# Nanobody design against translation initiation factor IF-3

The target is IF-3 from an uncultured Oscillibacter species, possibly a single domain of it: MNYGKFRFEQSKREKEARKNQHVVEIKEIRMSPGIDIGDFNTKLKNAQKFIAEGNRVKVSVRFRGREMAHTDIGRTLLKRFAEQCAETAALDKDAKLEGRMMSIFLSPKTGK

The starting binder is a 125-residue nanobody, numbered sequentially rather than by an antibody scheme: QVQLQESGGGLVQAGGSLRLSCAASGRTSEIYITGWFRQAPGKEREFVAAIIRSGGSTKYVDSVKGRFTISRDNSKNTVYLEMNSLKPEDTAVYYCGASFTLSSRLRSEKAYFYWGQGTQVTVSS

Folding the sequences together gives this model.
């Protein structure tokens, strides 16, 4: 019996099994309603990476103090974010304000 | 999507006046801040003036205070920069920018998500 070959084949099989296991996670990305274009684009790139990895993404806008008078801006931000991901992700839930946080969920599109 | 088109640039003598227009089309109801910037040859783009939709608040760079006035005509989706008492140092390409965020850093280019192509202003002595 070739013990070395046996160990190699077992290790290879274990590595392949780990690669085939994937747990869908919900990644979170948070913005302020005053976000600038540079930070917006960085967060967008990160969301697109998470989506490409098969994860669901929660994208949120947190309002502080006087910002609560301008929740329409948060809705616009989240709408734009979802539009920029539309080729690879589906919008699971429309923007919903809960307390001081407005959120959407993006899920990877499969079969594409 | 928002598209911006500047107009009203040209050649003017020192002491003269020009009125620049920034016409917006597309999703114009989402615009919260419109700003004017200018860029002279070999220099960085610098802030000139901005107007905020909420309350119509305005901001100006110190060098144009009292000479330039920014205003908005919501019925035409147009923001104006009225430039009086023009000086040779005002010579630049003038750009309008628009943002849909609450940025408190409206003097920074990074606050603006959309830009026009620019209009040349030349002030001769």
């Amino acid at each position: 019996m070739n013990y070395g070959k046996f160990r190699f084949e077992q290790s290879k099989r274990e590595k392949e099994a780990r690669k085939n296991q994937h747990v869908v996670e919900i990644k979170e990305i948070r913005m302020s309603p005053g976000i600038d274009i540079g930070d917006f684009n960085t967060k967008l790139k990160n969301a697109q990476k998470f989506i490409a990895e098969g994860n669901r993404v929660k994208v949120s806008v947190r309002f502080r103090g006087r910002e609560m008078a301008h929740t329409d801006i948060g809705r616009t931000l989240l709408k734009r974010f979802a539009e920029q991901c539309a080729e690879t992700a589906a919008l699971d839930k429309d923007a919903k304000l809960e307390g001081r946080m407005m959120s959407i969920f993006l899920s990877p599109k499969t079969g594409k | 999507q928002v598209q911006l088109q500047e107009s009203g640039g040209g050649l003017v003598q020192a002491g003269g006046s020009l009125r620049l227009s920034c016409a917006a089309s597309g999703r114009t109801s989402e615009i919260y801040i419109t700003g004017w910037f200018r860029q002279a040859p070999g220099k960085e783009r610098e802030f000139v003036a901005a107007i905020i939709r909420s309350g119509g608040s305005t901001k100006y760079v110190d060098s144009v205070k009292g000479r330039f006035t920014i205003s908005r005509d919501n019925s035409k989706n147009t923001v104006y920069l009225e430039m009086n008492s023009l000086k040779p140092e005002d010579t630049a390409v003038y750009y309008c920018g628009a943002s849909f965020t609450l940025s408190s850093r409206l003097r920074s280019e990074k606050a603006y998500f959309y830009w026009g192509q620019g209009t040349q202003v030349t002030v001769s002595s």

The target site combines a loop from Pro33 to Asp36, neighbouring helical residues Ile37 and Phe40, and a mostly helical stretch from Glu67 to Gln84. In that stretch, hydrophobic Ile73 and Leu77 lie among charged residues, including Asp72, Lys79, Arg80 and Glu83. The binder's CDR3 spans the loop and helices, while CDR1 and CDR2 meet the longer stretch. All structures and effects described here come from computation, not experiment.

## 1. Tyr114Asp

With Tyr114Asp in CDR3, the modelled interface improves. Tyrosine makes a hydrogen bond to target Arg80, whereas aspartate forms a salt bridge with it. A negative charge plausibly suits this basic patch better than a neutral hydroxyl. The variant becomes the running best.

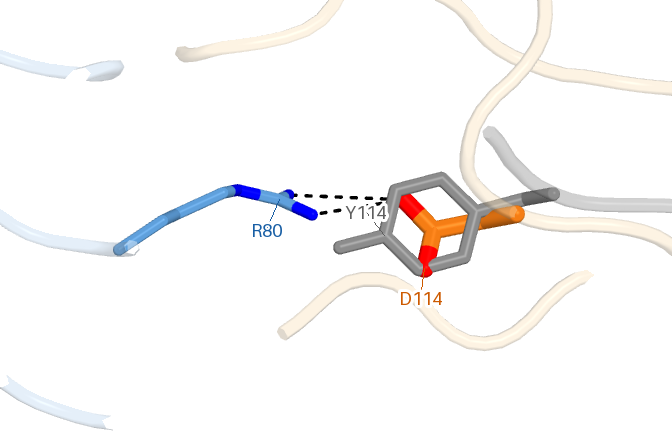
Tyr114Asp beside target Arg80, with the old side chain gray, the new one orange and the target blue. Here and below, any dashes link polar atoms that lie close in one sampled model; the text counts only contacts that most of the models share.

## 2. Lys110Arg/Asp114Tyr

Predicted binding is reduced by Lys110Arg/Asp114Tyr, both in CDR3. Arg110 keeps lysine's backbone hydrogen bond with target Ile37 and adds a salt bridge to target Asp36. Tyr114, however, only grazes target Arg80. Losing the charge pair there may outweigh the gain, although the arginine is not tested alone.

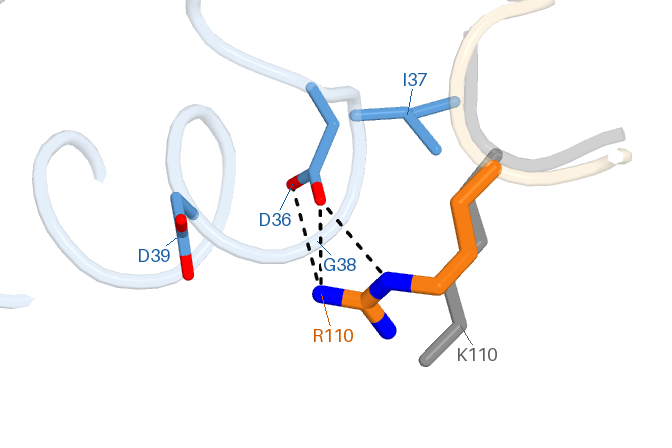
Lys110Arg with target Asp36, Ile37 and Asp39.

## 3. Ser54Asp/Gly55Asp/Asp114Tyr

The modelled interface deteriorates with Ser54Asp/Gly55Asp/Asp114Tyr. In CDR2, position 54 gains a hydrogen bond to target His70, while 55 still has no lasting contact. Tyr114 trades the salt bridge with target Arg80 for a hydrogen bond. This reverses trial 1 and could explain the decline, leaving the effect of the CDR2 edits unresolved.

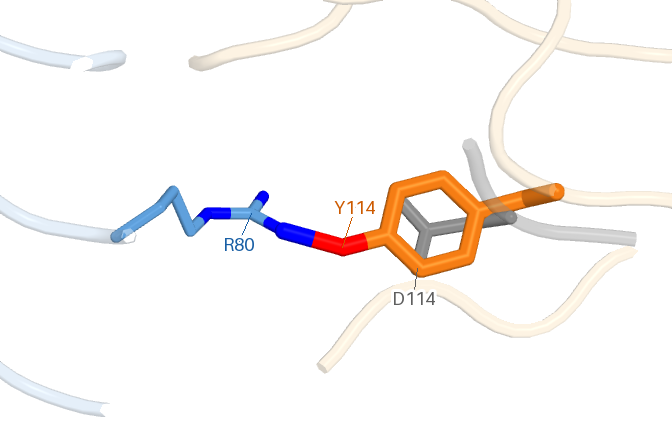
Asp114Tyr beside target Arg80.

## 4. Leu102Val

Leu102Val, in CDR3, reduces predicted binding. Leucine rests against target Pro33, Glu67, His70 and Ile73. Valine preserves the backbone hydrogen bond with Pro33 but no longer reaches Glu67, and binder Arg53 loses its salt bridge to target Asp72. The shorter side chain probably fills this space less well.

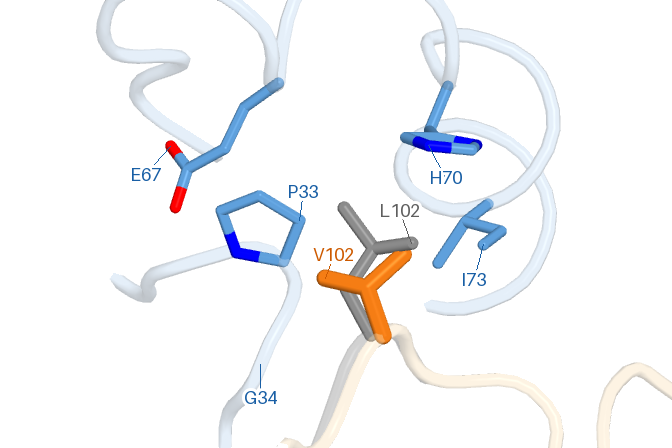
Leu102Val among target Pro33, Glu67, His70 and Ile73.

## 5. Phe100Trp

With Phe100Trp in CDR3, the modelled interface deteriorates. Tryptophan retains phenylalanine's contacts with target Thr76, Leu77 and Arg80, and extends to Phe40. The larger ring may fit awkwardly, but the contacts reveal no specific fault. Touching more of the target does not guarantee a better design.

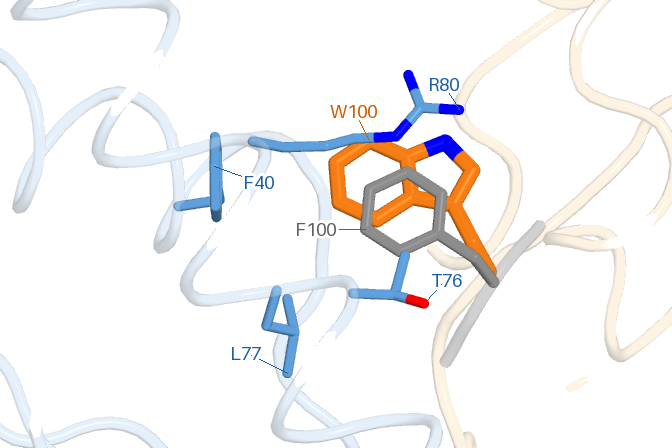
Phe100Trp with target Phe40, Thr76, Leu77 and Arg80.

## 6. Thr101Ile

Predicted binding is reduced by Thr101Ile in CDR3. Both side chains lie against target Gly34 and Leu77, so the contacts do not explain the result. Threonine's smaller size or its hydroxyl may suit a position so close to the target loop's polar backbone.

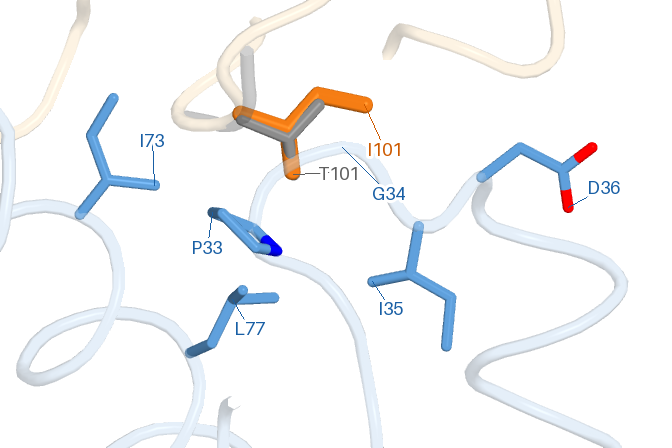
Thr101Ile near target Gly34, Ile35 and Leu77.

## 7. Tyr32His/Ser103Gly

Tyr32His/Ser103Gly improves the modelled interface. In CDR1, histidine keeps tyrosine's contact with target Ile73 but leaves target His70. In CDR3, glycine skims target Gly34 just as serine does. Binder Arg53 also loses its salt bridge to target Asp72, so the contacts give no clear reason for the gain. A smaller ring or a more flexible loop could help. The pair is carried forward in the running best.

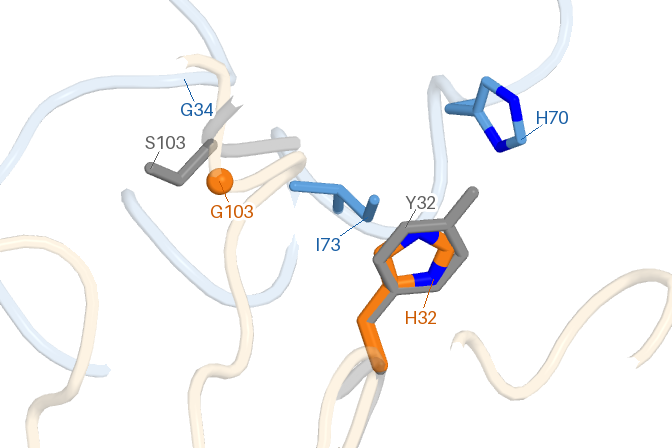
Tyr32His/Ser103Gly with target Gly34, His70 and Ile73.

## 8. Glu30Ala/Tyr112Phe

Glu30Ala/Tyr112Phe leaves predicted binding reduced. Glu30, in CDR1, sits against target Thr76 and forms salt bridges with Lys79 and Arg80; alanine keeps only a faint contact with Thr76. CDR3 position 112 brushes target Ile37 with either ring. The lost charge pairing is the likelier cause.

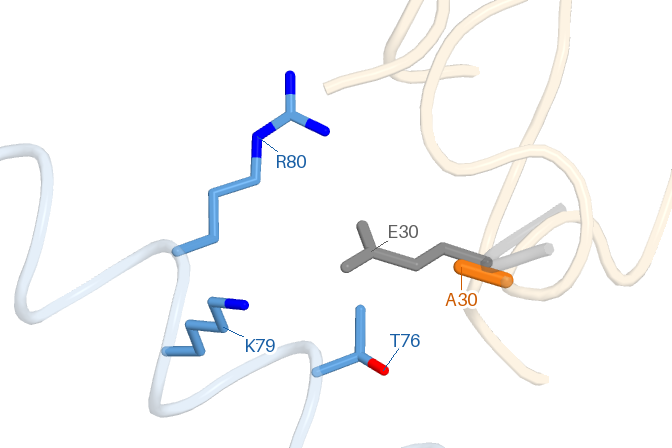
Glu30Ala facing target Thr76, Lys79 and Arg80.

## 9. Glu30Ala

With Glu30Ala alone, the modelled interface deteriorates. The salt bridges to target Lys79 and Arg80 disappear. As in trial 8, binder Phe113 gains contact with Arg80 and binder Arg27 is no longer close to that like charge, but these shifts do not compensate. This isolates the value of glutamate, most likely as a partner for the basic patch.

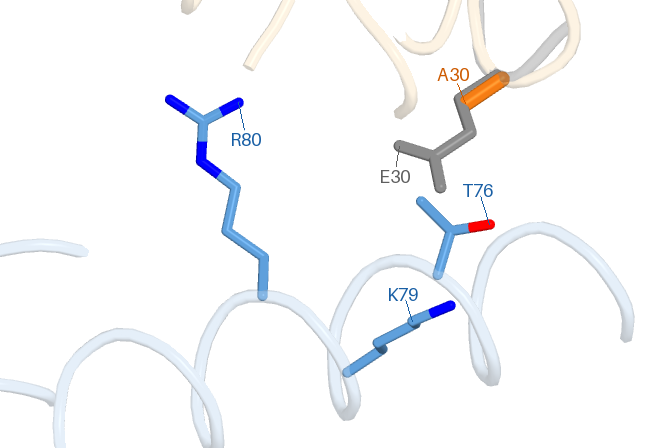
Glu30Ala beside target Thr76, Lys79 and Arg80.

## 10. Ile33Arg/Gly55Asp/Tyr112Phe

Predicted binding is reduced with Ile33Arg/Gly55Asp/Tyr112Phe. Binder positions 33 in CDR1 and 55 in CDR2 make no persistent target contact before or after, and 112 remains marginal at target Ile37. The contacts leave this unexplained, though the new charges might disturb the binder's own loops.

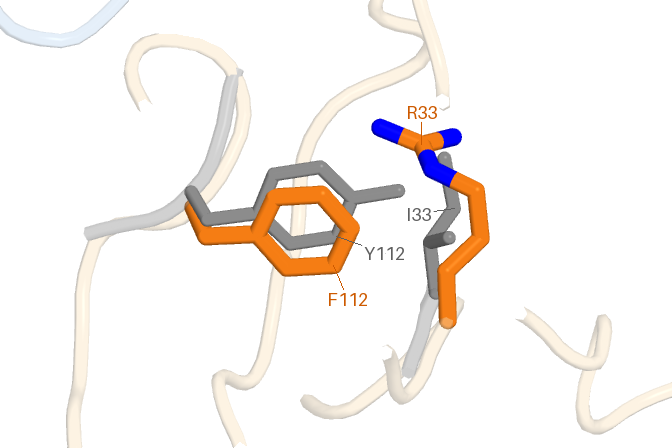
Tyr112Phe and Ile33Arg, with no target residue near enough to draw.

## 11. Glu30Ala/Thr34Met

Under Glu30Ala/Thr34Met, both in CDR1, the modelled interface deteriorates sharply. Alanine again gives up the salt bridges to target Lys79 and Arg80, while binder position 34 has no stable target contact as either residue. The decline exceeds that of Glu30Ala alone, suggesting an indirect cost of methionine in this combination.

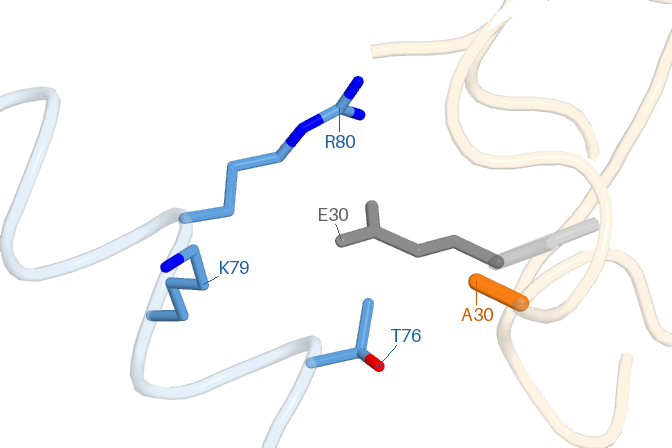
Glu30Ala near target Thr76, Lys79 and Arg80.

## 12. Arg27Tyr/Ser54Arg/Phe113Leu

Arg27Tyr/Ser54Arg/Phe113Leu greatly reduces predicted binding. The binder cannot be placed reliably, so its new contacts are unknown. In the running best, Arg27 in CDR1 pairs with target Glu83, Ser54 lightly touches target His70, and Phe113 in CDR3 nestles against target Asp36, Ile37 and Phe40. Losing the salt bridge and the aromatic packing could both matter, but no edit can be singled out.

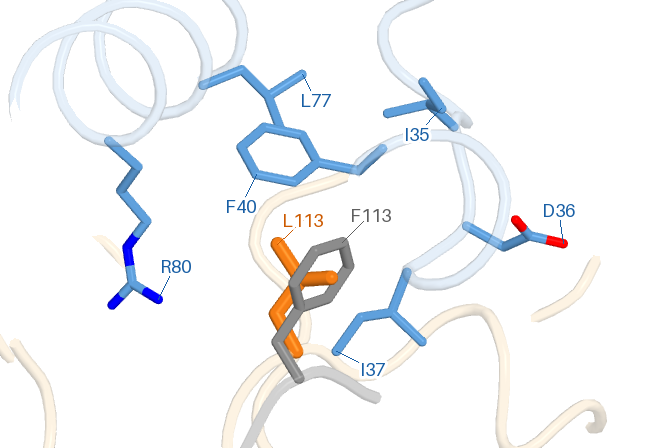
Phe113Leu with target Asp36, Ile37 and Phe40.

## 13. Ile33Arg/Lys110Arg/Asp114Tyr

The modelled interface deteriorates markedly with Ile33Arg/Lys110Arg/Asp114Tyr. Arg110 adds salt bridges to target Asp36 and Asp39, and binder Thr101 gains a hydrogen bond to the backbone of target Ile35. Against this, Tyr114 offers target Arg80 only a hydrogen bond, and Arg33 finds no steady partner. That lost charge pair and an indirect effect of Arg33 are both possible causes.

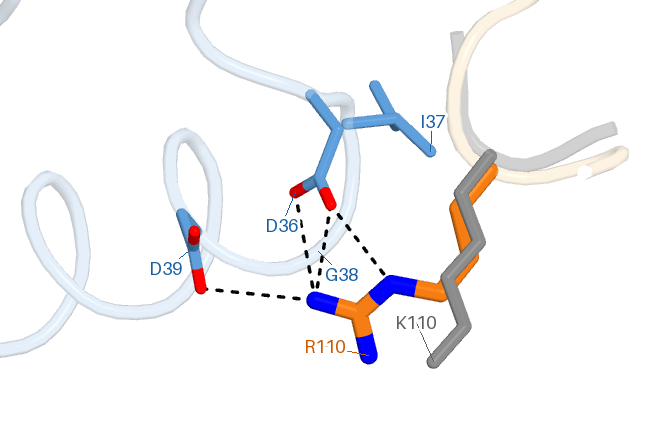
Lys110Arg beside target Asp36, Ile37 and Asp39.

## 14. Arg27Gly

Predicted binding is reduced by Arg27Gly. Arginine lies near the like charges of target Lys79 and Arg80 but forms a salt bridge with Glu83; glycine holds no contact. The salt bridge appears to be worth the nearby repulsion, though glycine may also loosen CDR1.

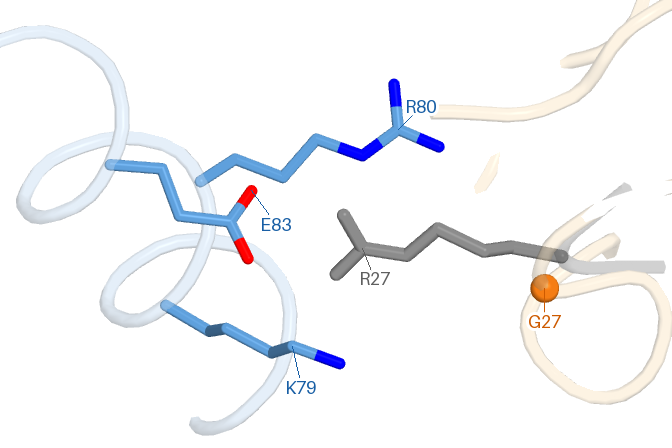
Arg27Gly with target Lys79, Arg80 and Glu83.

## 15. His32Asn/Thr34Met/Tyr112Phe

With His32Asn/Thr34Met/Tyr112Phe, the modelled interface improves. Asn32 maintains contact with target Ile73, Met34 has no steady target contact, and Phe112 still only grazes target Ile37. Elsewhere, binder Ser104 settles against target Gly34 and hydrogen-bonds to its backbone, while binder Asp114 loses its salt bridge to target Arg80.

The gain may reflect a reseated CDR3. It belongs to the combination, since Thr34Met and Tyr112Phe also appear in variants that fare worse. All three edits enter the running best.

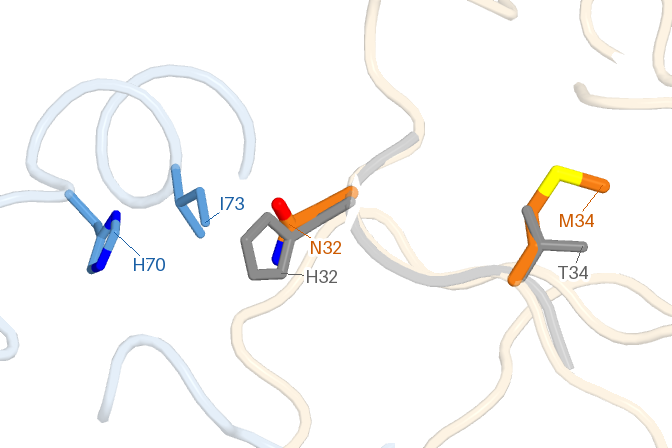
His32Asn and Thr34Met with target His70 and Ile73.

## 16. Arg27Gly/Arg53Trp/Leu106Val

Arg27Gly/Arg53Trp/Leu106Val strongly reduces predicted binding. Gly27 forfeits the salt bridge to target Glu83, and Trp53 in CDR2 forfeits the one to target Asp72, which is present again in the running best. CDR3 position 106 has no lasting contact either way. Binder Asn32 also leaves target Ile73, and binder Ser104 loses its hydrogen bonds to target Gly34. Asp114 regains its pairing with target Arg80, apparently too little to offset such widespread losses.

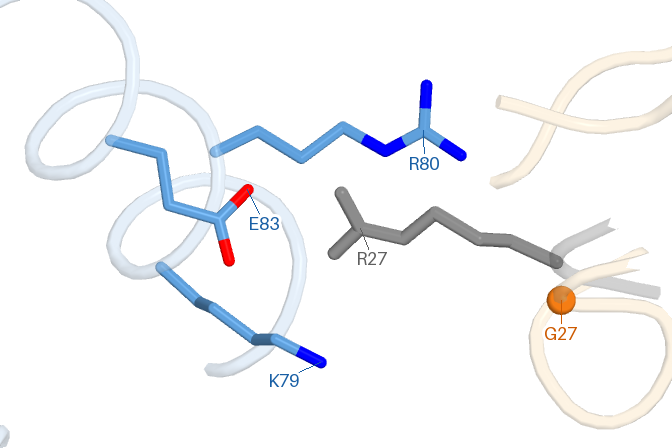
Arg27Gly near target Lys79, Arg80 and Glu83.

## The final design

The best design overall comes from trial 15: QVQLQESGGGLVQAGGSLRLSCAASGRTSEINIMGWFRQAPGKEREFVAAIIRSGGSTKYVDSVKGRFTISRDNSKNTVYLEMNSLKPEDTAVYYCGASFTLGSRLRSEKAFFDWGQGTQVTVSS

It carries Tyr32Asn/Thr34Met/Ser103Gly/Tyr112Phe/Tyr114Asp relative to the start. Predicted binding is greatly improved, and the interface is modelled with confidence. Target Arg80 pairs with binder Glu30 and hydrogen-bonds to framework Gln1.

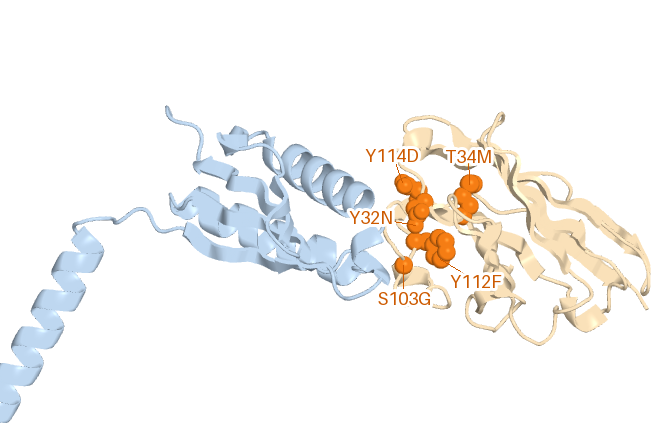
The final complex, with the target pale blue, the binder pale orange and side chains that differ from the start as orange spheres.

## What this target wants

The predictions favor matched charges along the target helix: binder Glu30 for Lys79 and Arg80, and binder Arg27 for Glu83. Binder Arg53 pairs with target Asp72, though that contact comes and goes. Aspartate is preferred over tyrosine at binder position 114, even though its salt bridge is absent from the final model.

In CDR3, they favor closely fitted side chains: medium-sized aromatic Phe100 against target Leu77 and Arg80, small polar Thr101 beside target Gly34, and the reach of Leu102 between target Pro33 and Glu67. Binder Phe113 covers target Ile37 and Phe40, although it is never edited alone. Binder Ser104 and Lys110 hold the target backbone at Gly34 and Ile37. Smaller polar residues at binder position 32 and glycine at 103 succeed within combinations.

The predictions argue against stripping the charges from binder positions 27 and 30, enlarging 100 or 101, or shortening 102. New charges at binder positions 33, 54 and 55, and arginine at 110, appear only in unfavorable combinations, so their individual effects remain uncertain.